Designing a minibinder against a Burkholderiaceae ribonuclease P protein

The binder covers a surface running from the target's N-terminal helix, across its β-sheet, to a second helix rich in basic side chains. The target is the protein component of ribonuclease P from Burkholderiaceae, and the binder is a 70-residue miniprotein.

Target sequence: MKSSRIAELLKTRPATNGCWALYLEASINQQQPELGLAIAKKLAKRAVDRNKLKRLSRELIKSPAFGSKRDCVVKLRQAIGKNTQGKLRKHEQNTLRERLMELVHAAN

Starting design: GVKVNQIFETKNEVLDFLIREAKSEKEFKEIFNKIKTSGYAKEPLSERDFEIMLDTWEMVQNGDVPGPNQ

Predicted structure:
């Protein structure tokens, strides 16, 4: 996804909750929709944790149930690991998955 | 420091320059403010422009966006 397209998506009004923002716009002149993932180092300091959040986001957005023909940016809004010294634990990962599923289902 | 010695016709040109030249968030802020205060950008740069461009820059720097080289 080109930087100018990322900036265009970030100008739109996202679907949000406390954990996530989901930016969506119809794909124009593209063979398939593109996905951008904004998992800021400030919010998730460990690369292993950012990679886990990226994988779960891709799984949810690319699922057939979502059925999106839209370009998408998924942005993390909340710092992880507040009670675990910045480490993403399984319970928090499951909570974050549930919160993203809520936005994805609402956008379908 | 990075020298800003060009005129920017559009906000996308400013964004492209920042993506190319800024190597840290600190450098991003310094370069953005220099462009904003210098009159080098024909389109005025707002606080919203700063937020959008910083988010975009961070996504690109972290490899969080599929690109031609990923």
């Amino acid at each position: 996804m080109k930087s100018s397209r990322i900036a265009e998506l970030l100008k739109t009004r996202p679907a949000t909750n406390g954990c996530w923002a989901l930016y969506l716009e119809a794909s124009i002149n593209q063979q398939q929709p593109e996905l951008g993932l904004a998992i800021a180092k400030k919010l998730a300091k460990r690369a292993v944790d950012r990679n886990k959040l990226k994988r779960l986001s891709r799984e949810l957005i690319k699922s057939p149930a979502f059925g999106s023909k839209r370009d998408c940016v998924v942005k993390l809004r909340q710092a992880i690991g507040k009670n675990t010294q910045g480490k993403l634990r399984k319970h928090e990962q499951n909570t974050l998955r549930e919160r993203l599923m809520e936005l994805v289902h609402a956008a379908n | 420091g990075v020298k800003v010695n060009q005129i920017f016709e559009t906000k996308n040109e400013v964004l492209d320059f920042l993506i190319r030249e800024a190597k840290s968030e600190k450098e991003f802020k310094e370069i953005f403010n220099k462009i904003k205060t210098s009159g080098y950008a024909k389109e005025p740069l707002s606080e919203r422009d700063f937020e959008i461009m910083l988010d975009t820059w961070e996504m690109v720097q972290n490899g969080d966006v599929p690109g031609p080289n990923q």

All structures here are predictions, and each mutation's effect is judged from the modelled interface rather than from experiment. Mutations are always in the binder, and each round is compared with the working design, the best so far.

1. Pro66→Trp gives a poorer predicted binder. In the binder's short strand, the proline rests against the target's Leu35 and shares a backbone hydrogen bond with its Met1. The variant cannot be placed reliably, so a poor fit for the bulky indole is only an inference.

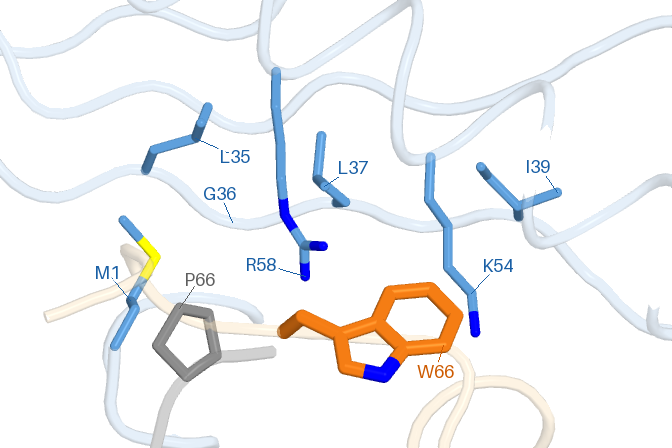
Pro66→Trp near the target's Met1 and Leu35, with the old side chain gray, the new one orange and target residues blue. Only one of the repeated predictions is pictured each time, with dashes for its possible hydrogen bonds; the discussion ignores those that don't recur across predictions.

2. With Glu58→Asp/Asp64→Ile, the modelled interaction gets weaker. Glu58, in the third helix, lies against the target's Ala40, while Asp64, in the following loop, touches its Leu37 and forms a salt bridge with Lys54. Isoleucine cannot keep that charge pair, but the variant's position is uncertain and either mutation could be responsible.

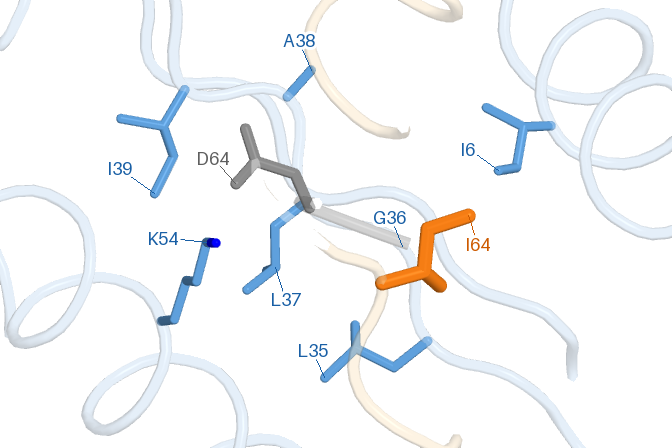
Asp64→Ile beside the target's Leu37 and Lys54.

3. Arg48→Gln/Thr56→His is predicted to bind far worse. Both sit in the third helix, where Arg48 hydrogen-bonds to the target's Lys11 backbone and Thr56 nestles against its Ser3 and Ile6. No dependable arrangement emerges; glutamine may lack the reach, or histidine may crowd the target's helix.

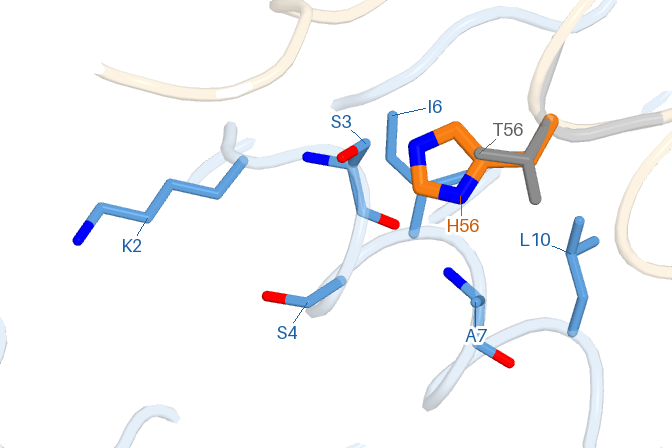
Thr56→His, laid onto the earlier pose, with the target's Ser3 and Ile6.

4. Asp55→Tyr/Gly67→Asp is predicted to bind more weakly, and its docking is uncertain. Asp55, in the third helix, pairs with the target's Lys75, whereas Gly67, in the strand, has no consistent partner. Losing the salt bridge is a plausible cause, though the two mutations are not separated.

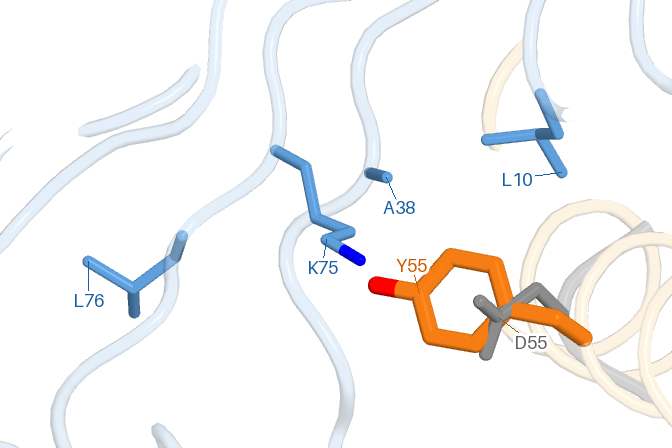
Asp55→Tyr near the target's Leu10 and Lys75.

5. Pro66→Glu makes a better predicted binder and becomes the working design. The backbone hydrogen bond moves from the target's Met1 to its Leu35, and the carboxylate forms salt bridges with Arg58 and Lys62. Glutamate probably helps twice over: it supplies the backbone NH that proline lacks, and it brings negative charge to a basic helix.

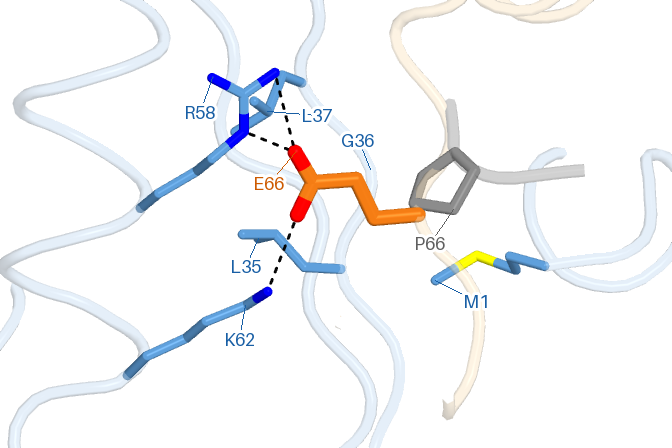
Pro66→Glu with the target's Leu35, Arg58 and Lys62.

6. Val65→Phe weakens the modelled interaction. From the binder's strand, valine touches the target's Met1 and Ile6, while phenylalanine here touches only Met1. A compact, β-branched side chain may suit this stretch better than a ring.

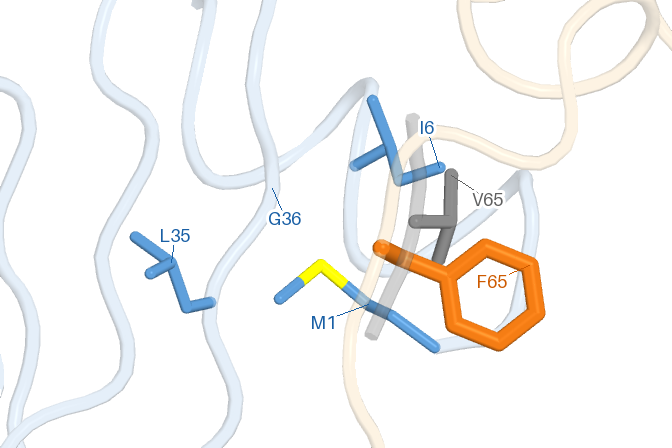
Val65→Phe beside the target's Met1 and Ile6.

7. Ile52→Thr/Pro68→Val is a poorer predicted binder, and it sits differently on the target. In the third helix, threonine gives up isoleucine's contacts with the target's Ala7, Leu10 and Lys11. In the tail, residue 68 leaves the target's Gln32 and Glu34 for a backbone bond with Leu35 and contacts with Leu37, Lys54 and Arg58. The binder also gains hydrogen bonds to Lys41 but loses its hold on Ser3. Shrinking the hydrophobic side chain at 52 may be costly, though the shift clouds the comparison.

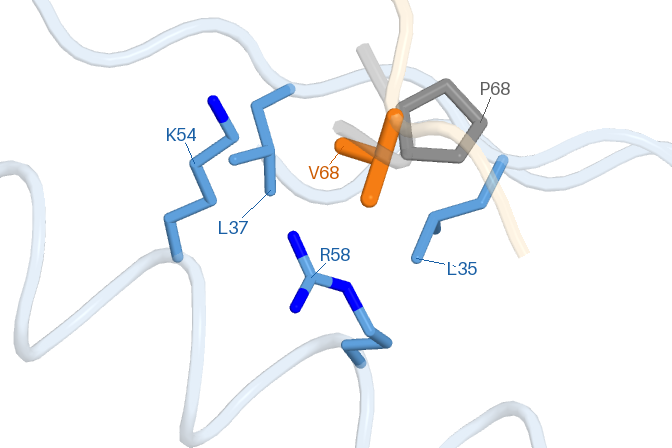
Pro68→Val, with the old binder laid onto the new pose, near the target's Leu35, Leu37, Lys54 and Arg58.

8. Met59→Thr/Glu66→Ile is predicted to bind much more weakly, with no trustworthy placement. Met59 reaches from the third helix into a hydrophobic patch formed by the target's Ile6, Gly36, Leu37, Ala38 and Val73. Threonine is probably too short to fill it, and isoleucine cannot keep Glu66's salt bridges to the target's Arg58 and Lys62. Either loss could matter.

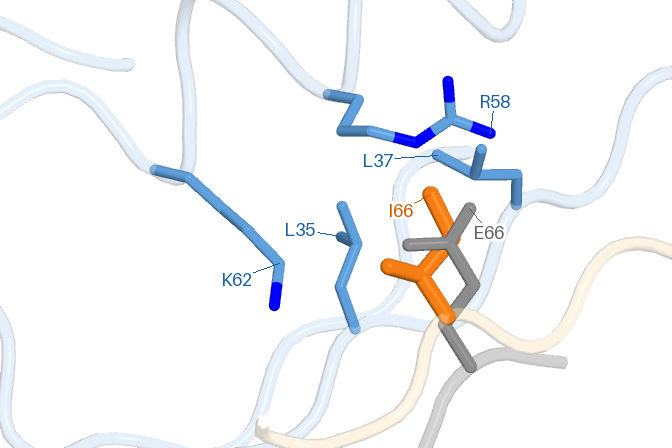
Glu66→Ile facing the target's Arg58 and Lys62.

9. With Asn12→Gln/Pro68→Tyr, the modelled interaction gets much stronger, and both mutations enter the working design. In the first helix, Asn12 only grazes the target's Ser4; the longer glutamine rests on it and hydrogen-bonds to Ser3. Pro68 lies against the target's Gln32 and Glu34, whereas tyrosine settles among Pro33, Glu34, Leu35, Ile61, Lys62 and Phe66. It also makes a backbone hydrogen bond with Pro33 and bonds to the backbone of Arg70. This largely hydrophobic pocket seems well suited to a ring with a polar tip. The binder's Val65, meanwhile, loses touch with the target's Ile6.

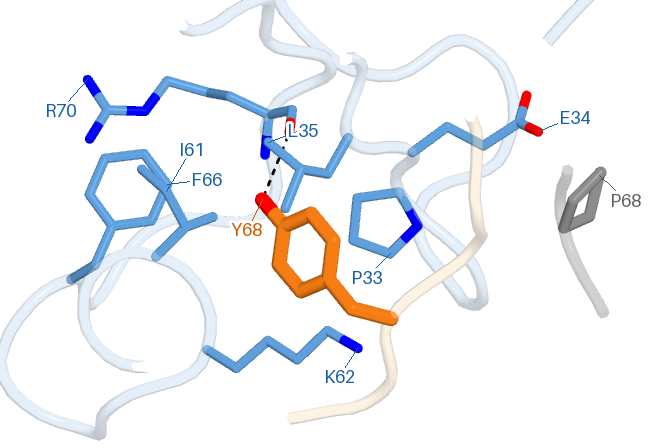
Pro68→Tyr, with the old binder laid onto the new pose, among the target's Pro33, Leu35, Ile61 and Phe66.

10. Tyr68→Pro is predicted to bind worse. Proline touches only the target's Gln32, giving up the pocket and its hydrogen bonds. Renewed contacts of the binder's Glu58 with the target's Ala40, and of Val65 with Ile6, do not compensate. Because Gln12 stays, this reversal shows that the tyrosine itself contributes in the model.

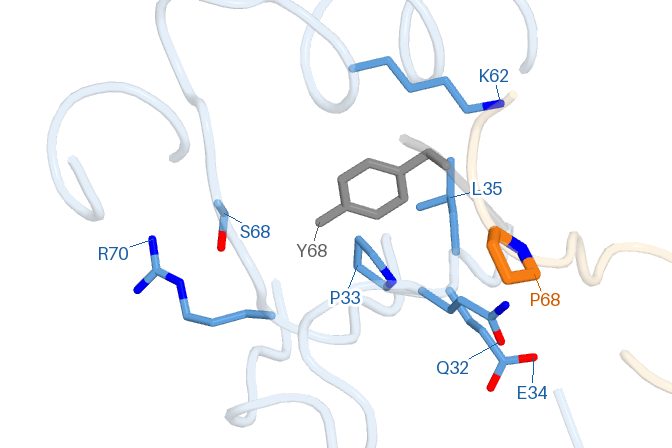
Tyr68→Pro near the target's Gln32, Pro33 and Leu35.

11. Val65→Phe/Gly67→Ser yields a poorer predicted binder. Phenylalanine now reaches the target's Ile6 and Gly36 as well as Met1, while serine, like glycine, only skims the region around Pro33 and Glu34. The contacts do not explain the decline, and they suggest that phenylalanine's trouble in round 6 goes beyond missing Ile6.

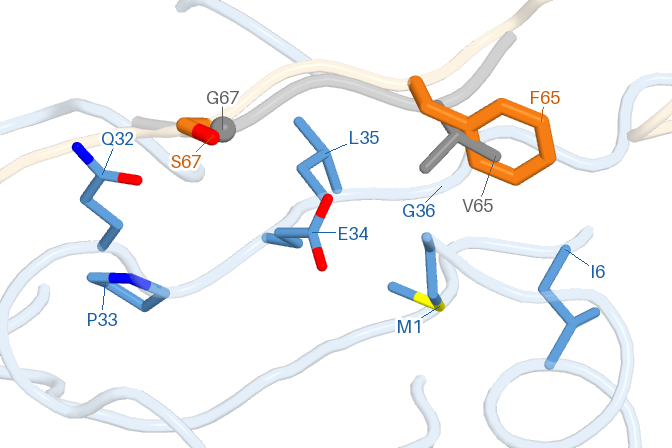
Val65→Phe/Gly67→Ser with the target's Met1, Ile6, Pro33 and Glu34.

12. Gly63→Asp/Tyr68→Pro is predicted to bind more weakly. Loop residue 63 has no lasting target contact in either form. Proline trades the tyrosine pocket for the target's Gln32 and Glu34, which probably accounts for the result, as in round 10, even though Val65 regains the target's Ile6.

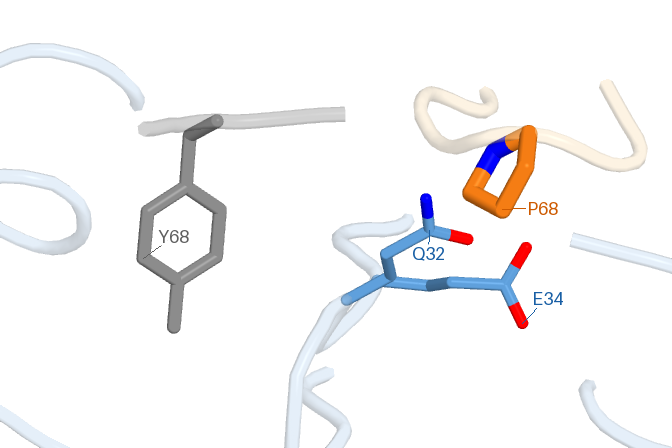
Tyr68→Pro, with the old binder laid onto the new pose, beside the target's Gln32 and Glu34.

13. Under Val65→Phe/Tyr68→Pro, the modelled interaction weakens sharply. Phenylalanine adds the target's Ile6 to the Met1 contact, but proline leaves the pocket and touches just Gln32 and Pro33. Each mutation has been unfavorable alone, and their costs appear to accumulate.

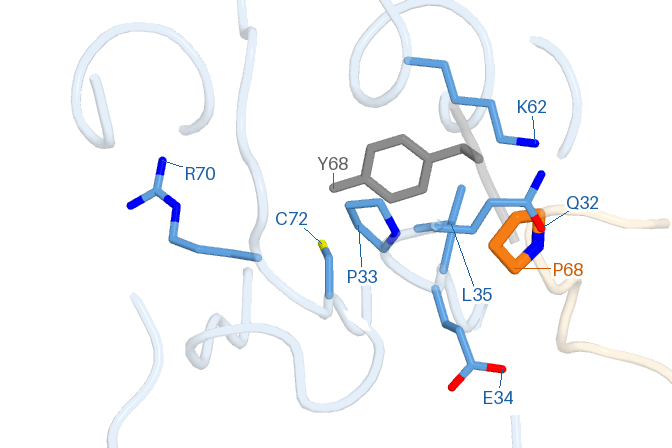
Tyr68→Pro near the target's Gln32, Pro33 and Lys62.

14. Phe32→Tyr/Val65→Phe is predicted to bind worse. Residue 32, in the second helix, makes no regular target contact with either ring, and Phe65 again meets the target's Met1 and Ile6. The contacts offer no explanation, but Phe65 is a recurring feature of poorer variants.

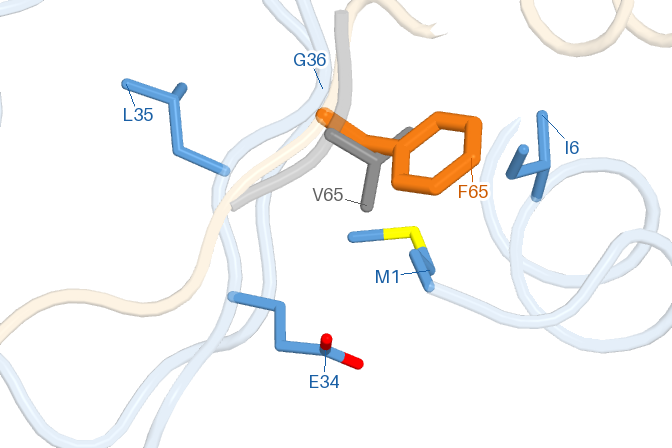
Val65→Phe against the target's Met1 and Ile6.

15. Asp16→Tyr makes a poorer predicted binder. In the first helix, aspartate only brushes the target's Ser3, and tyrosine does little more with Ser3 and Ser4. The binder's Val60 gains contact with Ser3, but Gln12 loses its hydrogen bond there, so the ring may disturb this small polar site.

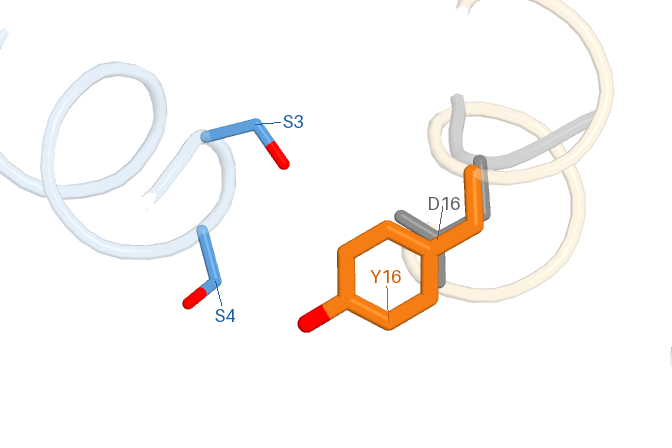
Asp16→Tyr near the target's Ser3 and Ser4.

16. Gly63→Asp/Gly67→Ser is predicted to bind more tightly and becomes the working design. Asp63, like glycine, has no stable partner, Ser67 lightly brushes the target's Gln32, Pro33 and Glu34, and Val65 recovers its contact with Ile6. These small changes hardly explain the gain. Replacing glycines may steady the loop and strand, or the added acid may suit a basic target, but neither mutation is tested alone. Their earlier setbacks came alongside Pro68 or Phe65.

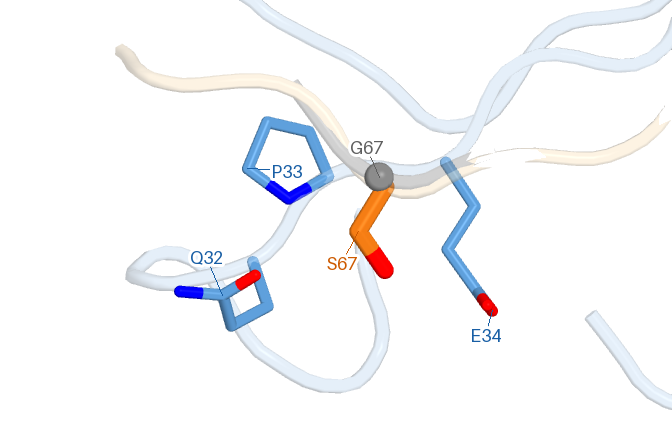
Gly67→Ser beside the target's Gln32, Pro33 and Glu34.

17. With Val65→Gly/Gln70→Trp, the modelled interaction gets weaker. Glycine surrenders valine's packing against the target's Met1 and Ile6. At the binder's C-terminus, tryptophan lies against the target's Pro33, Phe66, Ser68 and Lys69, where glutamine made only glancing contacts. A looser, less well packed strand may outweigh that addition, though the effects are not separated.

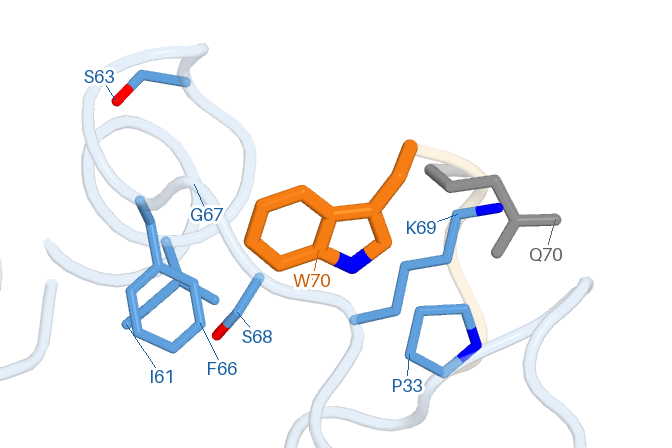
Gln70→Trp near the target's Pro33, Phe66, Ser68 and Lys69.

The best design is the one from round 16, carrying Asn12→Gln/Gly63→Asp/Pro66→Glu/Gly67→Ser/Pro68→Tyr. It is a far better predicted binder than the start, and its interface is modelled with confidence.

Final design: GVKVNQIFETKQEVLDFLIREAKSEKEFKEIFNKIKTSGYAKEPLSERDFEIMLDTWEMVQNDDVESYNQ

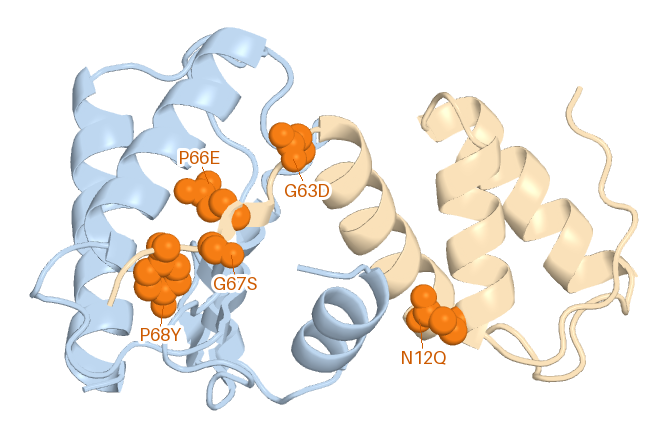
The final complex, with the target pale blue, the binder pale orange and side chains that differ from the start as orange spheres.

The predictions favor a binder whose residues 64 to 68 hydrogen-bond along the backbone of the target's Leu37, Leu35 and Pro33. The clearest preferences are glutamate at binder position 66, facing the target's Arg58 and Lys62, and tyrosine at 68, in the pocket by its Ile61. Between them and the helix, compact valine is preferred at 65.

Evidence elsewhere comes from paired mutations. It favors keeping the binder's hydrophobic Ile52 and Met59 against the target's first helix and sheet, small Thr56 by Ile6, and long Arg48 within reach of that helix's backbone. The acids Asp55 and Asp64 complement the target's Lys75 and Lys54, polar Gln12 meets its Ser3, and Asp63 with Ser67 helps for unclear reasons. The models argue against proline at binder positions 66 or 68, against large rings at 16, 65 or 66, and, less directly, against removing the acids that face the target's basic residues.